An antibody Fv against a winged helix-turn-helix protein

The starting design was an antibody Fv modelled across a largely basic face of a winged helix-turn-helix domain-containing protein.

Target sequence: MSNCETKVLSALKKGMRVTRKTAIQRGWCENLTATISDLRSKGYPIDTVTAKLPEGGSYTRYRLNQAAAS

Starting design: VH: QVQLVQSGAEVKETGESLNISCKVSGNSFTDYEISWVRQMPGNGLEWMGRIDPGKNNINYRPSFQGHVTISADKSTSTAYLQWRSLKASDTAMYYCAREGPLGSSSGYTFDPFDIWGQGTMVTVSS VL: EIVMTQSPLTLPVTPGAPASISCRSSQSLVDDDGDNDLDWYLQKPGQSPQLLIYLASKRYSGVPDRFSGSGSGTDFTLKISRVEAEDVGVYYCMQPMSYPDFGQGTRLEIK

Structure prediction before any mutation:
């Protein structure tokens, strides 16, 4: 598991916000979308969430989903 | 007005199952996340987990994962907290709370809990 | 995961006097937009918790202006300019940046 994947997964497990801005500002990785795709391929249940900004527009964040598998 | 109305007090024995509820009225159930918070006798507040009913996204504090189950029923606008097998240490007051639309300017992890249920006292004896 | 430490744990106050409650976090609560993500709650005797302050300094609707929050980074303060009898209860700070962690609480008492 890459250093970026390790940091992103750790943040998700703590319930931290994980966005592209987060990953860049903290120096984790530049391509968060690819990292999330890789984690999903390894079986991690990660949801994409679209959130609204106060001034309009939207952004993408990620979080784990710990619901039982159907 | 938004209200979170919880099910009544429970007196149970160790090993029994339990399902307590939190019914939401006065807003769209799927628009807001519902958290469960535990308060053991004489102690402070402890976040247990939450559900986003619109996306069926559920998160648990690691110490509660596997010990409780959080769910929701959109047709009745009700969130649930469930135990398969109660322990004496589950004796506590349990609150549900809504993440309100007050979110940080960043719109990030957890919005403030602006509306709380009245609490459900659970007493577990051996 | 973030340890929230409040002081004092018990705060006896004369009616009409000011009160100050400290909350310290084990990690910075500054988010990516520069906001301080810290909330304050009051639990009055026999009641559910109620939101007082969010984003370190913003008063929730209906909260009297004698309540104010301040601080940044890891050090935060809740102040009551003139304590009233209705302010009795336990005050909790909470970090919402990750799975929420509450402080242990400060019990405000009238002496």
């Amino acid at each position: 598991m890459s250093n970026c994947e390790t940091k992103v997964l750790s943040a998700l497990k703590k319930g931290m916000r994980v966005t592209r801005k987060t990953a860049i500002q903290r120096g984790w990785c530049e391509n968060l979308t690819a990292t999330i795709s890789d984690l999903r391929s390894k079986g991690y249940p990660i949801d994409t969430v679209t959130a609204k900004l106060p001034e309009g527009g939207s952004y993408t964040r990620y979080r784990l989903n710990q619901a039982a598998a159907s | 007005q938004v209200q979170l109305v919880q099910s009544g007090a429970e007196v149970k024995e160790t090993g029994e199952s339990l399902n307590i509820s939190c019914k939401v009225s006065g807003n769209s159930f799927t628009d807001y996340e519902i958290s469960w918070v535990r308060q053991m006798p004489g102690n402070g507040l402890e976040w247990m987990g939450r559900i986003d009913p619109g996306k069926n996204n559920i998160n648990y504090r690691p110490s509660f994962q596997g010990h409780v189950t959080i769910s929701a029923d959109k047709s009745t606008s009700t969130a649930y907290l469930q135990w398969r097998s109660l322990k004496a240490s589950d004796t506590a007051m349990y609150y549900c709370a809504r993440e309100g639309p007050l979110g940080s300017s960043s719109g990030y992890t957890f919005d403030p809990f602006d509306i709380w249920g009245q609490g459900t006292m659970v007493t577990v004896s051996s | 995961e973030i340890v929230m430490t409040q002081s004092p744990l018990t705060l006896p106050v004369t009616p009409g006097a000011p009160a100050s409650i400290s909350c310290r976090s084990s990690q910075s609560l500054v988010d990516d937009d520069g906001d301080n993500d810290l909330d304050w709650y009051l639990q009055k005797p026999g009641q559910s918790p109620q939101l007082l302050i969010y984003l370190a300094s913003k008063r929730y609707s209906g909260v009297p202006d004698r309540f104010s929050g301040s601080g940044s980074g890891t050090d935060f303060t809740l102040k009551i300019s003139r304590v009233e009898a209705e302010d009795v209860g336990v005050y909790y700070c909470m970090q919402p940046m990750s799975y929420p962690d509450f402080g242990q609480g400060t019990r405000l008492e009238i002496k």

All structures and binding effects here were computed, not measured. Numbering is sequential along each chain.

Heavy-chain CDR-H2 lay along target R63 to A67, with heavy-chain E33 and D52 forming salt bridges to target R63. The CDR-H3 backbone hydrogen-bonded to target Y59 and R61. Light-chain D32 and D33 paired with target R17 and K21, and light-chain Y99 rested against target K14 and G15.

Round 1 changed D to P at heavy-chain position 52, where the aspartate packed against target R63 and paired with its charge. The substitution was predicted to make the Fv bind far worse. No reliable pose emerged, perhaps because proline, with its constrained backbone and missing amide hydrogen, distorted CDR-H2.

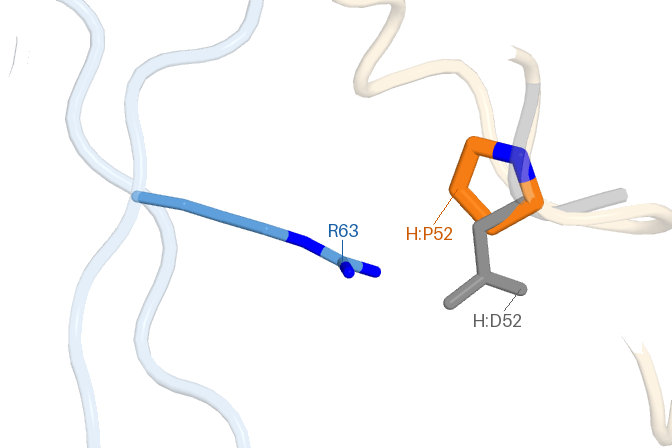
D to P at heavy-chain position 52 beside target R63, with the old side chain gray, the new one orange and target residues blue. Each close-up shows one of several predicted models, with close polar atoms joined by dashes; the text counts only contacts that most of the models share.

Round 2 combined T to Y at heavy-chain position 109 with D to Y at light-chain position 33. The threonine had packed against target M16, and the aspartate had paired with target K21. The complex was expected to form less readily than with the starting design, and could not be placed with confidence. Either crowding or the lost charge could have been responsible.

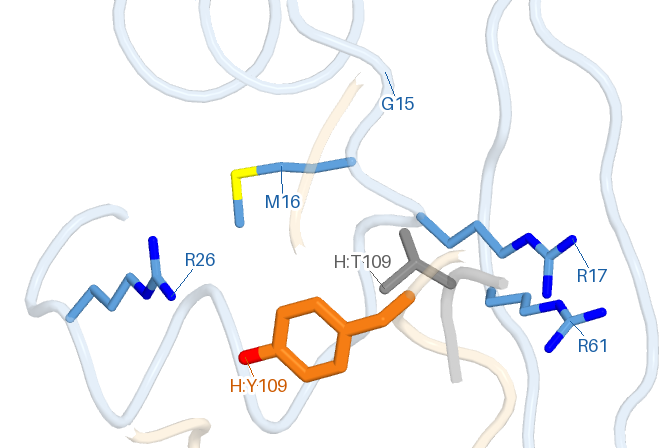
T to Y at heavy-chain position 109, with target M16, R17 and R61.

Round 3 changed M to D at light-chain position 97, which grazed target G15, M16, R17 and R26. The prediction was that binding would be severely compromised. There was no dependable pose to inspect, but this position may tolerate a charge poorly despite the nearby arginines.

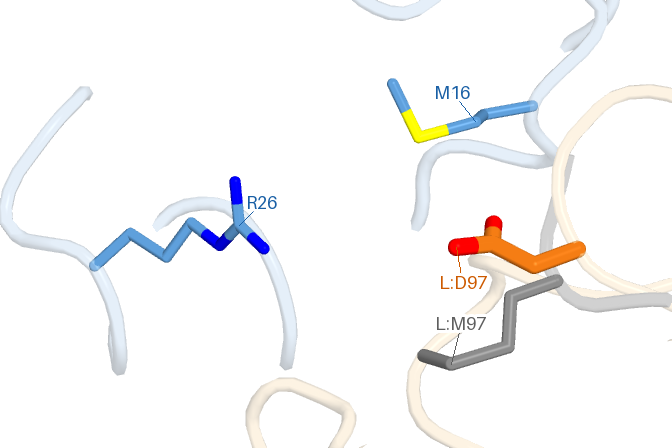
M to D at light-chain position 97, with target M16 and R26.

Round 4 paired G to S at heavy-chain position 107 with S to G at light-chain position 98. The original glycine's backbone had hydrogen-bonded to target Y59, and the original serine had brushed target K14, G15 and M16. The Fv was predicted to bind about as before, so the starting design stayed. Heavy-chain S107 just reached target R17, while light-chain G98 kept the same faint contacts, suggesting that neither original residue was essential.

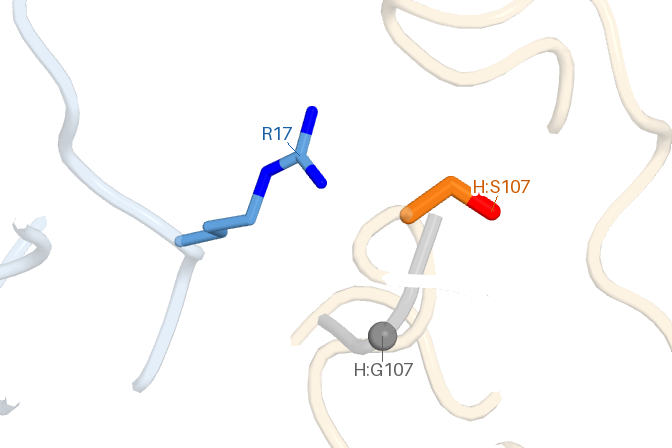
G to S at heavy-chain position 107, with target R17.

Round 5 changed S to K at light-chain position 98 and Y to I at light-chain position 99. The serine had skimmed target K14 to M16, while the tyrosine had packed against target K14 and G15 and shared a backbone hydrogen bond with that lysine. The modelled complex formed far less readily and had no convincing pose. Repulsion between lysines and lost aromatic packing were both plausible, and this round could not separate them.

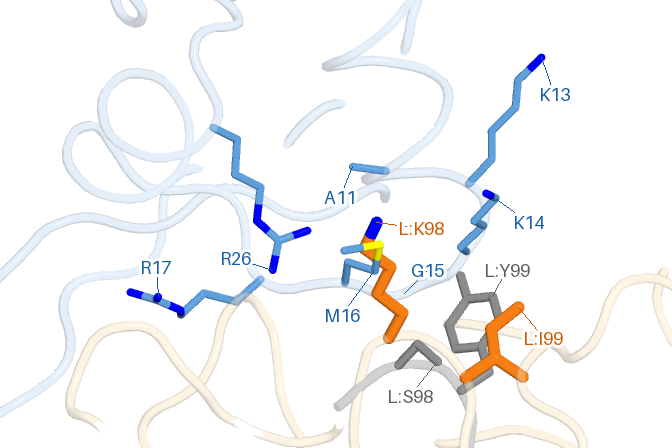
S to K at light-chain position 98 and Y to I at 99, with target K13, K14, G15 and M16.

Round 6 changed D to N at heavy-chain position 52, a salt-bridge partner of target R63. Predicted binding improved, and this became the best design so far. The asparagine made no persistent target contact, so direct contacts did not explain the gain. Evidently the charge was dispensable, which pointed to backbone distortion as proline's problem.

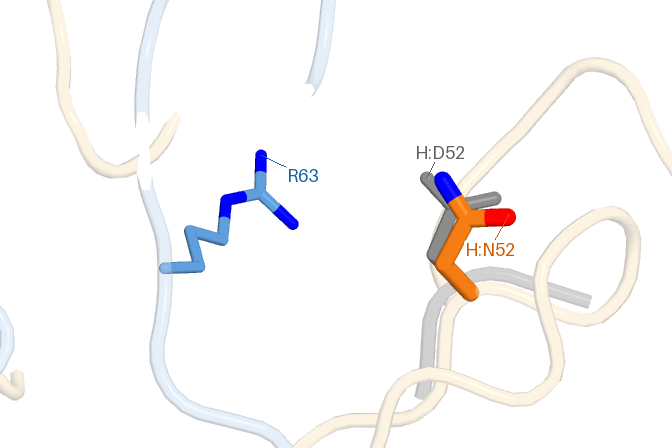
D to N at heavy-chain position 52, with target R63.

Round 7, on that new background, changed only Y to I at light-chain position 99, which lay against target K14 and G15. This was predicted to make the Fv bind far worse, and no trustworthy pose remained. A branched side chain probably could not replace the flat ring's packing or support the same backbone hydrogen bond. That alone could have accounted for round 5.

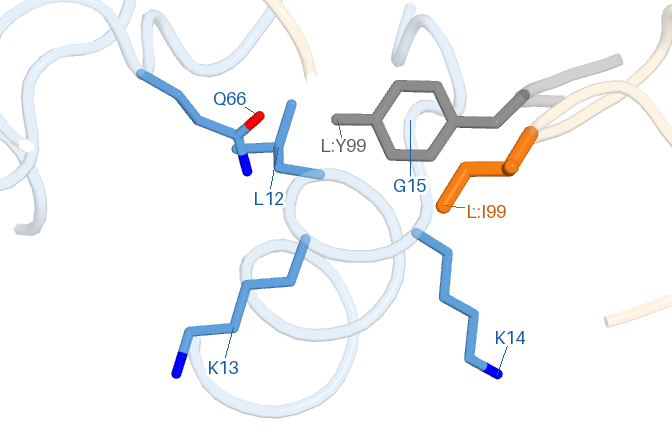
Y to I at light-chain position 99, with target K13, K14 and G15.

Round 8 combined D to N at light-chain position 35 with M to L at light-chain position 97. The aspartate had no lasting target contact, and the methionine lightly touched target G15, M16 and R17. The complex was expected to form more readily, and both substitutions were kept. Light-chain N35 still made no stable contact, and the leucine only grazed target G15 and M16. The benefit may have been internal to the Fv and could not be assigned to either change, although leucine here and aspartate earlier fitted a hydrophobic preference at light-chain position 97.

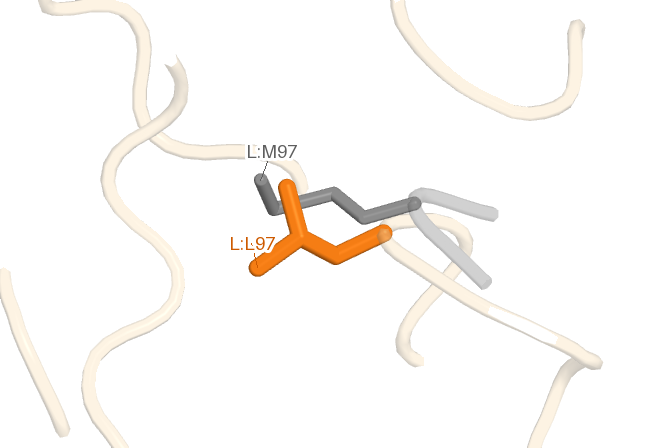
M to L at light-chain position 97, with no target residue near enough to draw.

Round 9 changed N to L at heavy-chain position 59 and Y to F at heavy-chain position 108. The asparagine hydrogen-bonded to the backbone of target L64, and the tyrosine's backbone at this stage bonded to target R17. Computed binding was badly compromised relative to the best design so far, with no credible pose. Leucine's side chain cannot hydrogen-bond, making it a natural suspect, but the tyrosine hydroxyl may also have mattered.

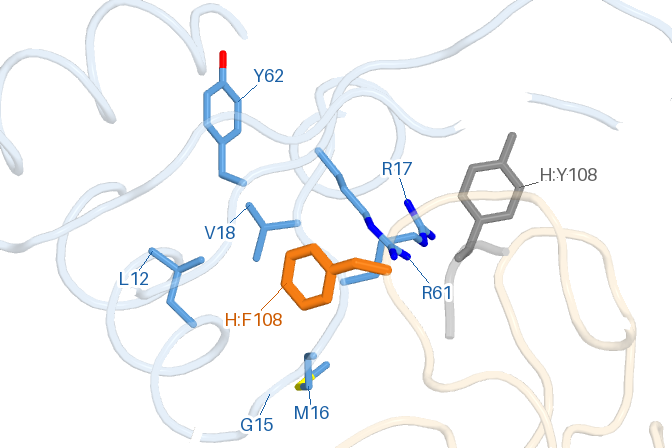
Y to F at heavy-chain position 108, with target M16, R17 and R61.

Round 10 changed E to W at heavy-chain position 33 and Y to T at heavy-chain position 108. The glutamate paired with target R63, and the tyrosine had its backbone bond to target R17. Together they were predicted to make the Fv bind far worse, and its placement became uncertain. Tryptophan put bulk where a complementary charge had been, and threonine may have reshaped CDR-H3.

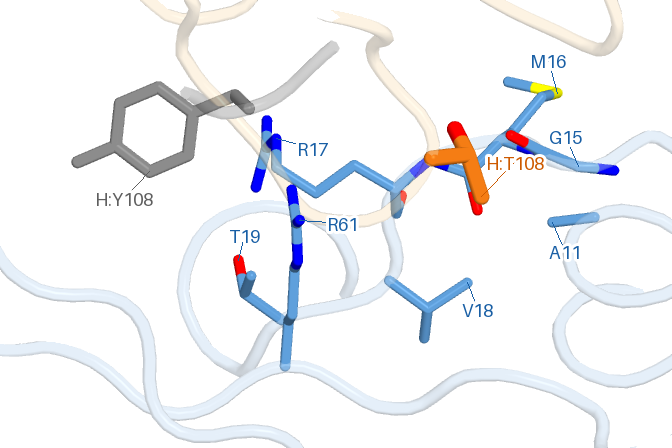
Y to T at heavy-chain position 108, with target M16, R17, V18 and R61.

Round 11 combined E to D at heavy-chain position 33, the partner of target R63, with S to E at light-chain position 98, which brushed target K14 to M16. The complex was predicted to form more readily, and both were carried forward. The shorter acid kept the salt bridge, the new glutamate packed against target K14 and M16, and light-chain D32 gained packing against target T22. An acid beside a lysine plausibly helped, though neither substitution was tested alone.

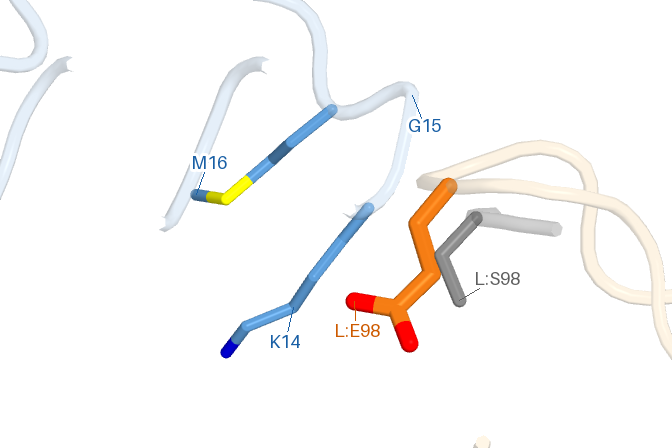
S to E at light-chain position 98, with target K14, G15 and M16.

Round 12 changed I to D at heavy-chain position 58 and G to S at heavy-chain position 103. The isoleucine packed against target A67 while its backbone bonded to target N65 and Q66, and the glycine just reached target P54. Binding was expected to be severely compromised, and no reliable pose was found. Aspartate may have unsettled the backbone pairing by removing its hydrophobic support, or serine may have restricted CDR-H3.

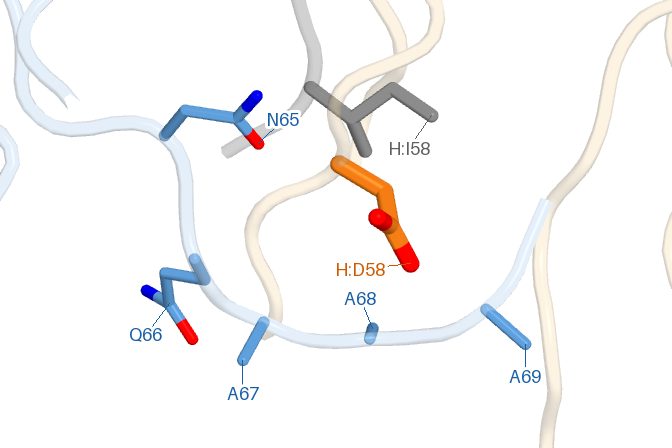
I to D at heavy-chain position 58, with target N65, Q66 and A67.

Round 13 changed G to K at heavy-chain position 54 and G to S at heavy-chain position 107. Neither glycine was then in consistent contact with the target. The pair was predicted to make the Fv bind better, giving a new best design so far. The lysine found no steady partner, the serine grazed target R17, and heavy-chain K55 lost a hydrogen bond to the backbone of target T48. These contacts did not explain the gain, though replacing glycines may have stiffened the loops.

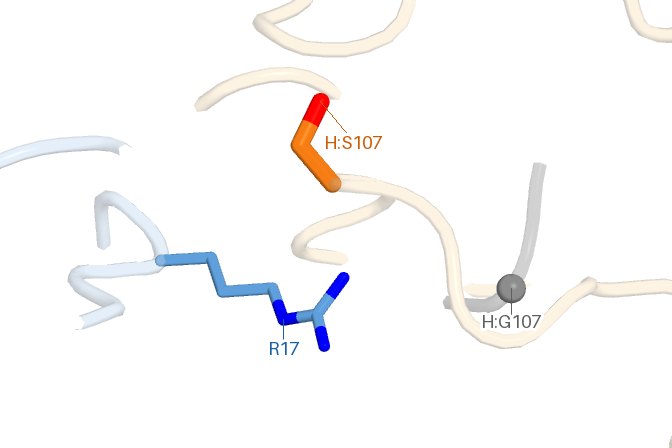
G to S at heavy-chain position 107, with target R17.

Round 14 paired S to R at heavy-chain position 105 with E to P at light-chain position 98. The serine had skimmed target L53, and the glutamate had packed against target K14. The modelled complex formed far less readily. The arginine made no lasting contact, and the proline packed against target G15 and M16 instead. Heavy-chain E99 and T109 gained bonds to target R17, but heavy-chain R50 now sat near that like charge rather than target R61. Heavy-chain D31 and N57 also lost their packing against target K52 and V49, respectively. The interface seemed to have shifted at a net cost, which either substitution could have caused.

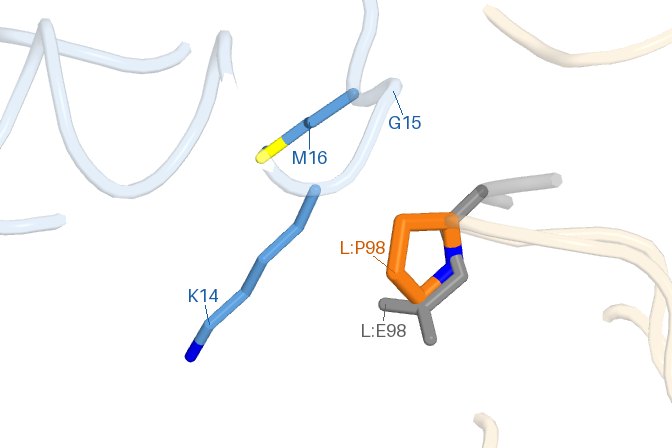
E to P at light-chain position 98, with target K14, G15 and M16.

Round 15 changed N to H at heavy-chain position 57 and P to H at heavy-chain position 101. The asparagine hydrogen-bonded to target D47, R63 and the L64 backbone, and packed against target V49, R63 and N65. The proline lightly touched target K52 to P54. Predicted binding was heavily compromised, leaving no dependable pose. Histidine probably fitted the asparagine's close network poorly, although losing the proline could also have loosened CDR-H3.

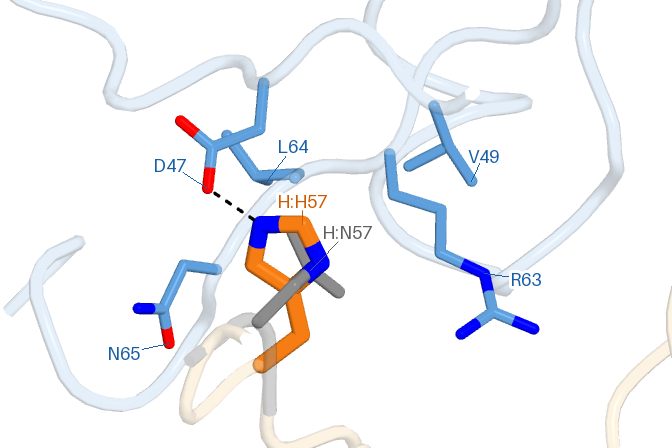
N to H at heavy-chain position 57, with target D47, V49, R63, L64 and N65.

The best design overall came from round 13 and was predicted to bind far better than the start, with a confidently modelled interface. It carried heavy-chain D33, N52, K54 and S107, and light-chain N35, L97 and E98.

Final design: VH: QVQLVQSGAEVKETGESLNISCKVSGNSFTDYDISWVRQMPGNGLEWMGRINPKKNNINYRPSFQGHVTISADKSTSTAYLQWRSLKASDTAMYYCAREGPLGSSSSYTFDPFDIWGQGTMVTVSS VL: EIVMTQSPLTLPVTPGAPASISCRSSQSLVDDDGNNDLDWYLQKPGQSPQLLIYLASKRYSGVPDRFSGSGSGTDFTLKISRVEAEDVGVYYCMQPLEYPDFGQGTRLEIK

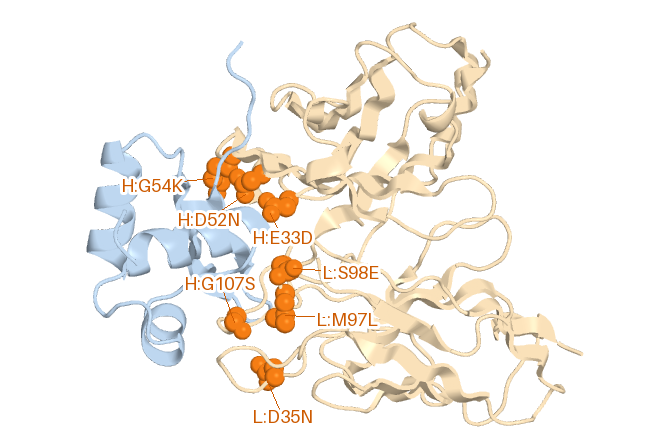
The whole final complex, with the target pale blue, the binder pale orange and side chains that differ from the start as orange spheres.

For this target, the predictions favored a CDR-H2 laid along target R63 to A67, with hydrogen-bonding asparagines at heavy-chain positions 57 and 59 and packing from heavy-chain I58 and Y60. Near target R63, they favored an acid at heavy-chain position 33 and a neutral amide at heavy-chain position 52. Other acids met the remaining basic patches: heavy-chain D31 at target K52, light-chain D32 and D33 at target R26 and K21, and light-chain E98 beside target K14. Tyrosine was preferred at light-chain position 99, as was a hydrophobic residue at light-chain position 97.

The clearest things to avoid were proline at heavy-chain position 52, aspartate at light-chain position 97 and isoleucine at light-chain position 99. On the weaker evidence of paired substitutions, the predictions also favored leaving heavy-chain N57, I58, N59 and Y108 alone, and keeping bulky newcomers out of heavy-chain position 33 and CDR-H3.